# Side-chain swaps in a nanobody designed against parvalbumin

The target was muscle-like parvalbumin from *Elgaria multicarinata webbii*.

Target sequence: MAMTDLFNAADIKKAVEAFSAPGSFNHQKFFVMVGMKKKTPEELKKIYDFLDRDQSGVLEEEEIISLLRNFSPEGRILTAAETKAMMAAGDKDGDGKIGIEDFLTMMAEL

Starting nanobody, numbered sequentially along the chain: DVQLQASGGGSVQAGGSLRLSCVASQNVSRFKLIGWYRQVPGSQRERVALIFRGQIDYAGSVEGRFTISRDNAKNSIYLQMNNLKPEDSAVYYCRALLDGLYWGQGTQVTVSS

This is the structural model for those sequences.
């Protein structure tokens, strides 16, 4: 499965470019721009599995830092502050990871 | 602020049925995410059924046996559980997202073999 099977390539490019400046990233706006609000639970589970690159069952800091790069090879690495902000929003139980339930909640909040 | 009151648990023989209810203090049609979860002692809560963006999702272990539904007039969310198995024994919780994430109190389901 390729990311372009789940997302419009032009939407990805536009979204990644919108947050190219370090410190500018907002995960809610990014996810809206790539079309996450239109995704079904089945599609969201597939996207989650794609982002979970080591198939650990959770999204860890490494996956969050590289979020833009996972969508596009030209994506920058998130700053520590940006990574922390997204982790804090998604990690409801404070274990330093975003599980599938955390992810679905984040998507429902868009 | 949302209050969720779950009920309908009990003891039943394997193969039997139960219907869980969750009454909300808000209009259930406004919830962004609605689900039933269950927990066995020593384990994490697991999602059993979910209503999200007009779609219903079930855990594989209950698909075909459980049905989630809602009744907007009664501000209620239901879980109809058919063909119950001993491994379905757990505390069941309803969960909803509106302006925050809310849990109901648990209701115990015990299935004897």
């Amino acid at each position: 499965m390729a990311m372009t099977d789940l997302f419009n390539a032009a939407d990805i490019k536009k979204a990644v470019e919108a947050f190219s400046a370090p410190g500018s990233f907002n995960h809610q706006k990014f996810f809206v721009m790539v079309g996450m609000k239109k995704k079904t639970p089945e599609e969201l589970k597939k996207i989650y599995d794609f982002l979970d690159r080591d198939q650990s069952g959770v999204l860890e800091e490494e996956e969050i830092i590289s979020l833009l790069r996972n969508f596009s090879p030209e994506g920058r690495i998130l700053t520590a502050a940006e990574t922390k902000a997204m982790m804090a929003a998604g990690d409801k139980d404070g274990d330093g990871k975003i599980g599938i339930e955390d992810f679905l909640t984040m998507m429902a909040e868009l | 602020d949302v209050q969720l009151q779950a009920s309908g648990g009990g003891s039943v023989q394997a193969g039997g049925s139960l219907r869980l209810s969750c009454v909300a203090s808000q209009n259930v049609s406004r919830f962004k995410l609605i689900g039933w979860y269950r927990q066995v002692p020593g384990s994490q809560r697991e999602r059993v059924a979910l209503i999200f963006r007009g779609q219903i999702d079930y855990a594989g272990s209950v698909e075909g046996r459980f049905t989630i539904s809602r009744d907007n007039a009664k501000n209620s969310i239901y879980l109809q559980m058919n063909n119950l198995k001993p491994e379905d024994s757990a505390v069941y919780y309803c969960r909803a997202l509106l302006d925050g994430l809310y849990w109901g109190q648990g209701t115990q389901v015990t299935v004897s073999s």

All structures and outcomes described here were computed, and none was measured.

## Arginine 95 to tyrosine

Binder Arg95, in CDR3, formed a salt bridge with target Glu101 and a hydrogen bond with Thr105. The predicted result for tyrosine was a loss of binding, so the starting nanobody remained the working design. Tyr95 only grazed Thr105, and binder Tyr37 lost its hydrogen bond to Glu101, suggesting that the positive charge anchored this region.

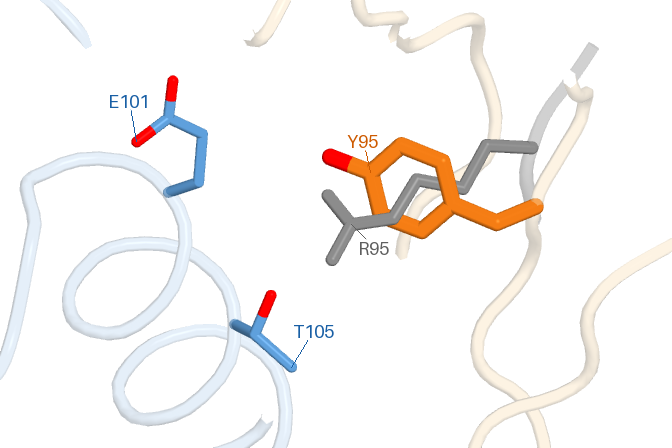
Arginine 95 to tyrosine, with the old side chain gray, the new one orange, and target Glu101 and Thr105 blue. These views use one predicted model apiece and draw its polar contacts as dashes; the discussion ignores those that don't recur across predictions.

## Leucine 50 to arginine

Binder Leu50, in CDR2, lightly touched target Leu104. Following the swap to arginine, the modelled complex showed severely impaired binding. No reliable pose emerged, perhaps because a long, charged side chain was ill suited to this nonpolar spot.

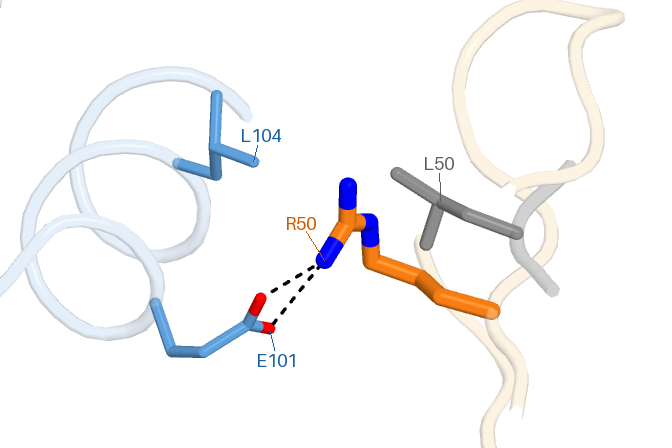
Leucine 50 to arginine, with target Glu101 and Leu104.

## Leucine 33 to serine and aspartate 57 to tryptophan

Binder Leu33 (CDR1) rested on target Ala108, while binder Asp57 (CDR2) formed a salt bridge with target Lys45. The double variant's predicted binding was judged far worse, and its placement was uncertain. Either the lost nonpolar contact or tryptophan's bulk could have been responsible.

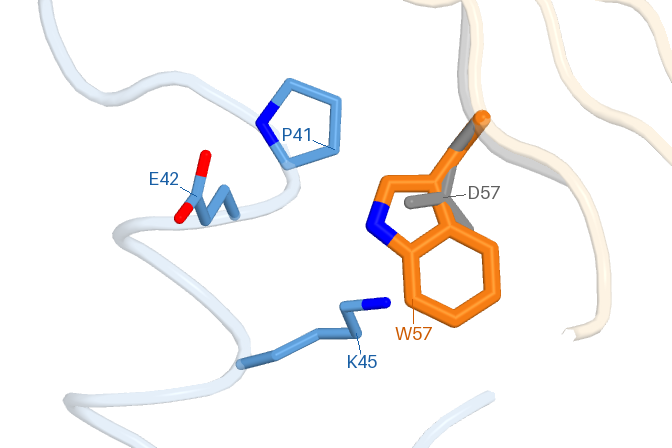
Aspartate 57 to tryptophan, overlaid on the earlier design's pose, with target Pro41, Glu42 and Lys45.

## Arginine 53 to leucine

Binder Arg53, in CDR2, lay against target Lys37 and hydrogen-bonded to the backbone of Met36, Lys37, Lys39 and Met107. Next to the working design, the leucine variant was predicted to bind far worse. It had no dependable pose, probably because leucine's side chain could not donate hydrogen bonds to backbone carbonyls.

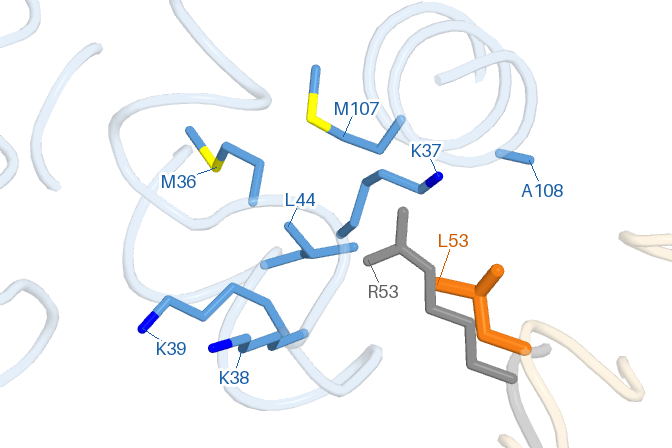
Arginine 53 to leucine, overlaid on the earlier pose, with target Met36, Lys37, Lys39 and Met107.

## Phenylalanine 52 to leucine

Binder Phe52, in CDR2, contacted target Pro41, Leu44, Met107 and Ala108. The computed outcome for leucine was a gain, and the swap entered the working design. Leu52 retained only the Ala108 contact, and binder Arg53 lost its bonds to target Met36 and Lys39. A smaller side chain may have fitted more easily, but the contacts did not explain the gain.

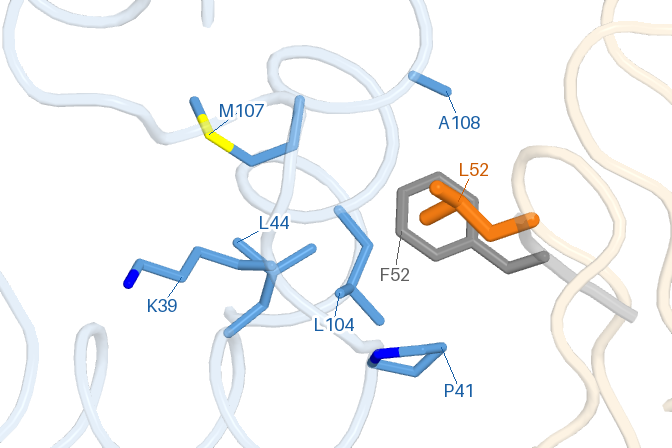
Phenylalanine 52 to leucine, with target Pro41, Leu44, Met107 and Ala108.

## Lysine 32 to isoleucine and arginine 53 to methionine

Binder Lys32 (CDR1) brushed target Ala108, and binder Arg53 still bonded to the backbone of target Lys37 and Met107. The prediction for this pair was sharply reduced binding, without a trustworthy pose. Losing arginine's hydrogen bonds was a plausible cause, although the swap at position 32 was not examined alone.

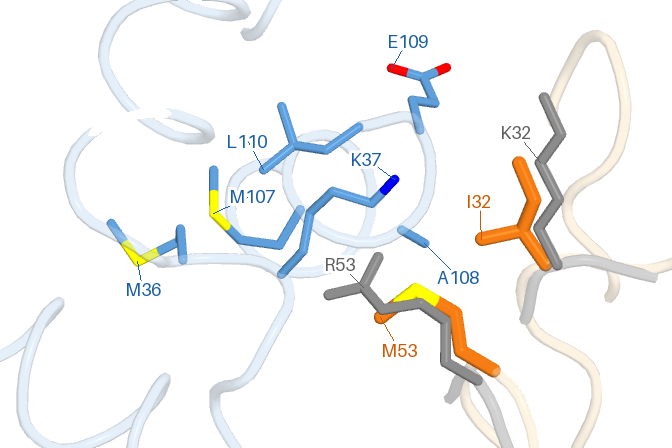
Lysine 32 to isoleucine and arginine 53 to methionine, overlaid on the earlier pose, with target Lys37, Met107 and Ala108.

## Aspartate 57 to proline and leucine 97 to asparagine

Binder Asp57 touched target Pro41 and paired with Lys45, while binder Leu97 (CDR3) covered target Thr105 and Ala108. When the variant's binding was modelled, the result was a large loss. No pose was convincing. Proline may have distorted the backbone, or polar asparagine may have replaced leucine's packing poorly.

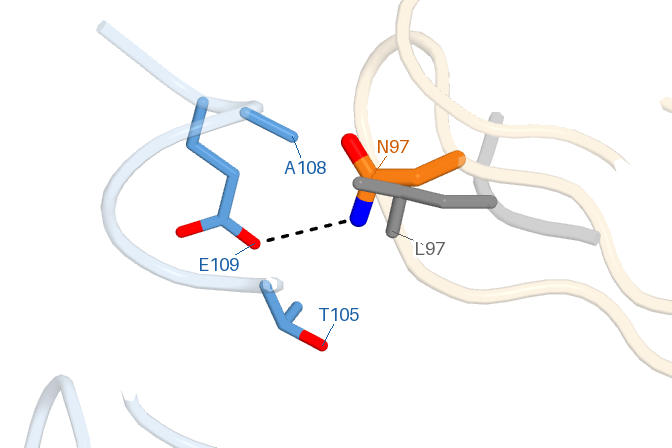
Leucine 97 to asparagine, with target Thr105, Ala108 and Glu109.

## Leucine 97 to isoleucine

Binder Leu97, which lay against target Thr105 and Ala108, was exchanged for its isomer. Following this swap, the complex showed impaired predicted binding. Ile97 reached only Thr105, and target Glu101 lost its contacts with binder Tyr37 and its salt bridge with binder Arg95. Branching nearer the backbone may have shifted the interface, and new contacts from binder Arg47, Leu52 and Arg53 apparently did not compensate.

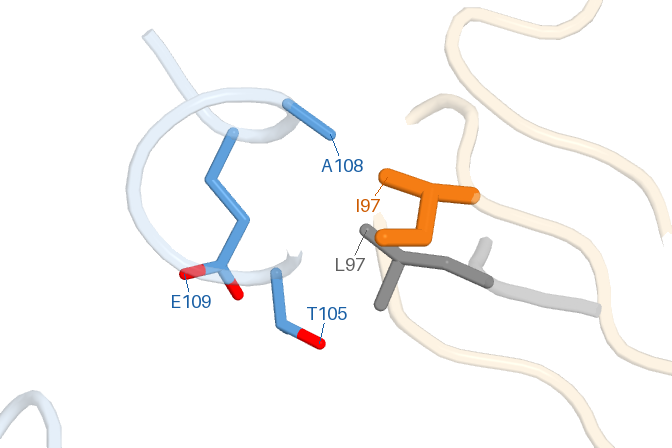
Leucine 97 to isoleucine, with target Thr105, Ala108 and Glu109.

## Leucine 101 to alanine

Binder Leu101, in CDR3, sat against target Thr105. The alanine variant's computed binding was judged far worse than the working design's. Ala101 made no lasting contact and was probably too short, although binder Leu52 gained contact with target Pro41 and binder Arg95 bonded to Thr105.

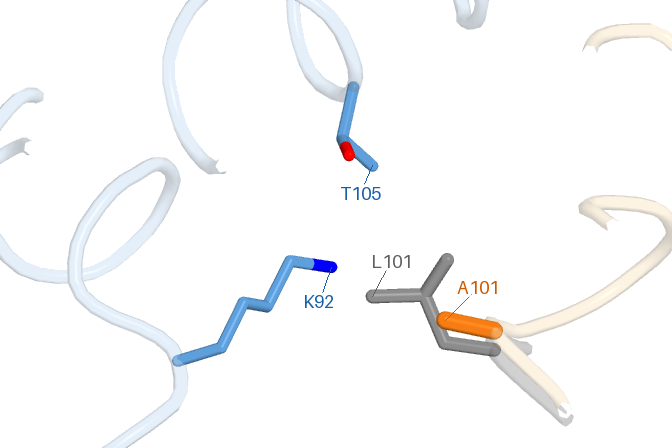
Leucine 101 to alanine, with target Lys92 and Thr105.

## Leucine 52 to tyrosine

Binder Leu52 rested on target Ala108. Next to the working design, the tyrosine variant was expected to bind much worse, and it could not be placed reliably. Since phenylalanine had been accommodated, a poorly placed hydroxyl may have added to the cost of a ring.

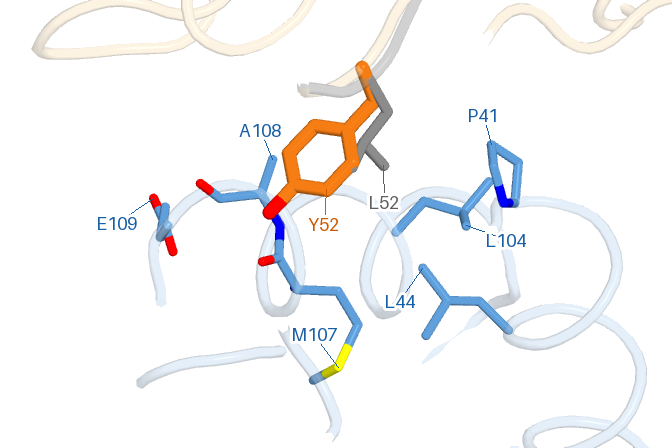
Leucine 52 to tyrosine, overlaid on the earlier pose, with target Pro41, Leu44, Met107 and Ala108.

## Leucine 50 to methionine

Binder Leu50 now contacted target Pro41. The predicted outcome for methionine was about even with the working design, and leucine was kept. Met50 touched both Pro41 and target Leu104, suggesting that a flexible nonpolar chain fitted without adding a clear benefit.

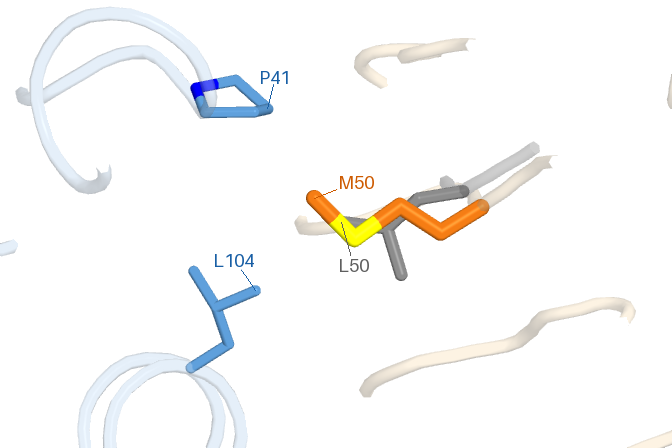
Leucine 50 to methionine, with target Pro41 and Leu104.

## Arginine 53 to glycine and isoleucine 56 to proline

Binder Arg53 bonded to the backbone of target Lys37 and Met107, whereas binder Ile56, also in CDR2, had no persistent target contact. The prediction was greatly reduced binding, with no credible pose. Removing arginine again offered an explanation, though glycine and proline could also have reshaped the loop.

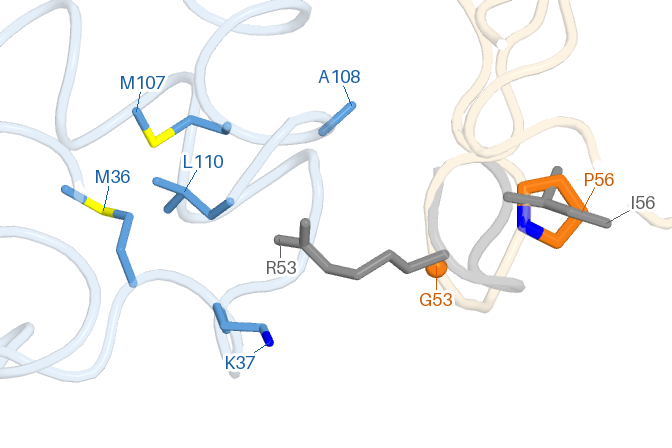
Arginine 53 to glycine and isoleucine 56 to proline, overlaid on the earlier pose, with target Lys37 and Met107.

## Leucine 33 to histidine

Binder Leu33 packed against target Ala108. Modelling the histidine variant gave a large loss of binding relative to the working design. His33 merely skimmed target Thr105 and Ala108. Although binder Leu52, Arg53 and Arg95 gained contacts, the polar ring seemed a poor substitute for leucine beside alanine's methyl group.

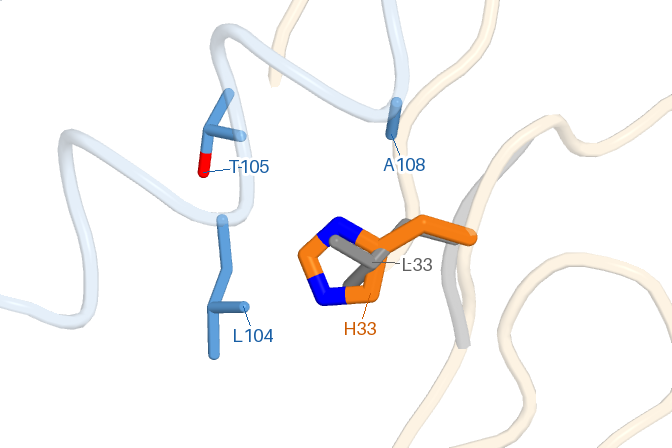
Leucine 33 to histidine, with target Leu104, Thr105 and Ala108.

## Aspartate 57 to methionine

Binder Asp57 touched target Pro41 and formed a salt bridge with Lys45. Following the swap, the complex showed improved predicted binding, and methionine joined the working design. Met57 lay along target Pro41 and Glu42. Broader packing, and the removal of a negative charge near Glu42, may have outweighed the lost salt bridge.

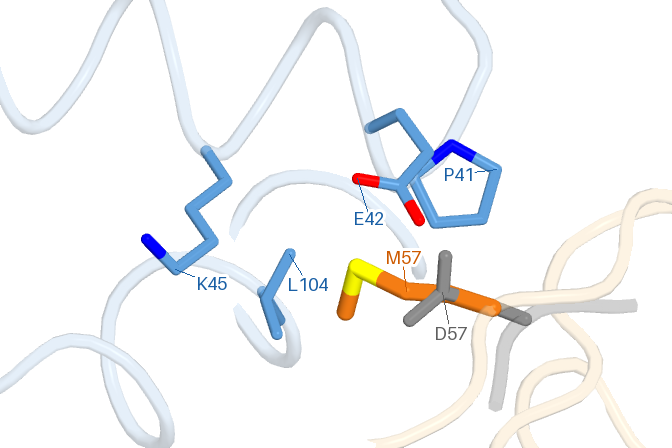
Aspartate 57 to methionine, with target Pro41, Glu42 and Lys45.

## Glutamine 55 to asparagine and isoleucine 56 to alanine

In the binder's CDR2, Gln55 contacted target Thr40 and Pro41, while its neighbour Ile56 had no stable target partner. The variant's predicted binding was judged better, and both swaps were carried forward. Asn55 kept glutamine's contacts, Ala56 grazed Pro41, and binder Leu50 and Leu52 settled onto Pro41, although binder framework Glu63 approached the like-charged target Glu42. Smaller side chains may have seated the loop more closely, but neither swap could be credited alone.

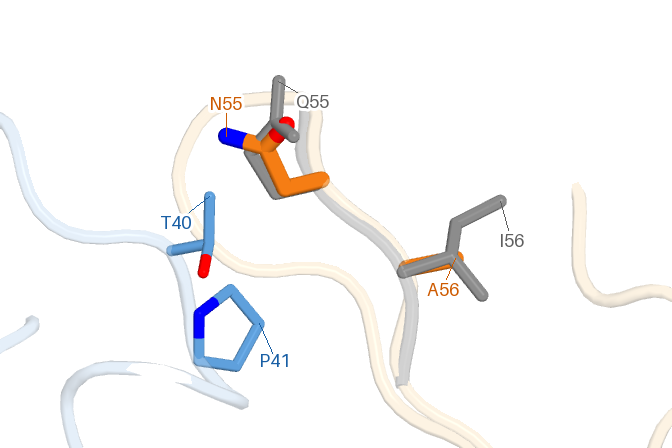
Glutamine 55 to asparagine and isoleucine 56 to alanine, with target Thr40 and Pro41.

## Arginine 95 to leucine

Binder Arg95 retained its salt bridge with target Glu101. Next to the working design, the leucine variant was predicted to bind far worse, and its pose was unresolved. As with tyrosine, the missing positive charge was the likely cause.

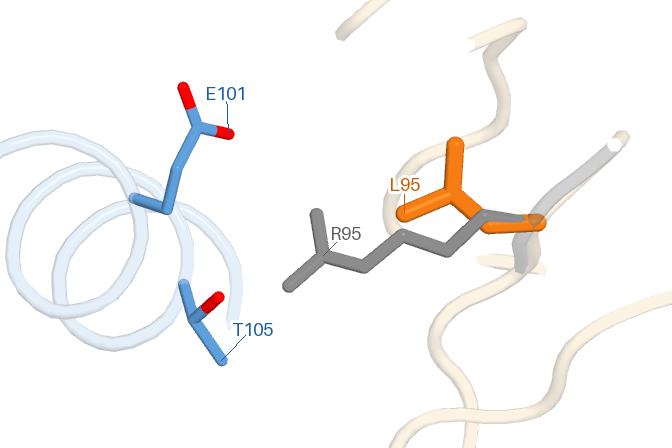
Arginine 95 to leucine, overlaid on the earlier pose, with target Glu101 and Thr105.

## Methionine 57 to valine

Binder Met57 spanned target Pro41 and Glu42. The computed outcome for valine was a large loss, so methionine stayed. Val57 touched only Pro41, while binder Arg53 regained backbone bonds to target Met36 and Lys39. The position appeared to need reach as well as nonpolar character.

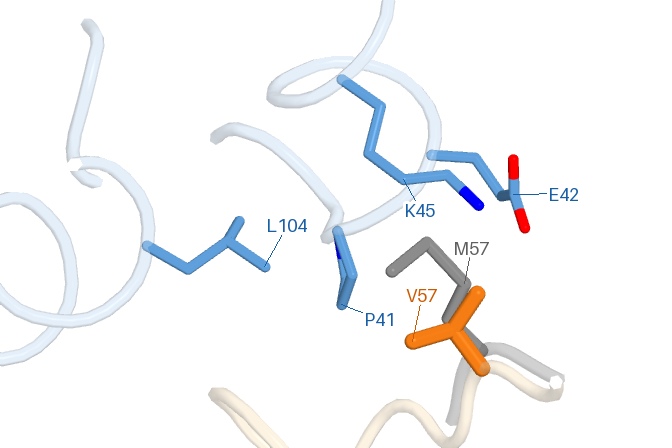
Methionine 57 to valine, with target Pro41, Glu42 and Lys45.

## The final design and the target's preferences

The best design combined phenylalanine 52 to leucine, glutamine 55 to asparagine, isoleucine 56 to alanine and aspartate 57 to methionine. It was predicted to bind far better than the starting nanobody, through a confidently modelled interface on a mostly helical site.

Final sequence: DVQLQASGGGSVQAGGSLRLSCVASQNVSRFKLIGWYRQVPGSQRERVALILRGNAMYAGSVEGRFTISRDNAKNSIYLQMNNLKPEDSAVYYCRALLDGLYWGQGTQVTVSS

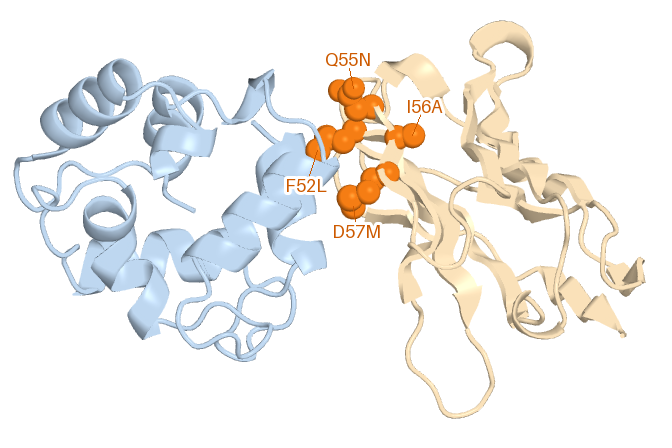
The final complex, with the target pale blue, the binder pale orange and the changed side chains as orange spheres.

The predictions favored arginine at binder position 53, bonding to the backbone of target Lys37 and Met107, and at position 95, engaging target Glu101 alongside binder framework Tyr37 and Arg47. They also favored leucines at binder positions 33, 52, 97 and 101 over the patch formed by target Thr105 and Ala108. Around target Pro41, they preferred leucine or methionine at binder position 50, the Asn55 and Ala56 pair, and the long, uncharged Met57.

The predictions argued against replacing either Arg53 or Arg95, even though the salt bridge from binder Asp57 was dispensable. Other binder choices to avoid were histidine at 33, arginine at 50, aromatic rings at 52, β-branched side chains at 57 or 97, and a shortened side chain at 101.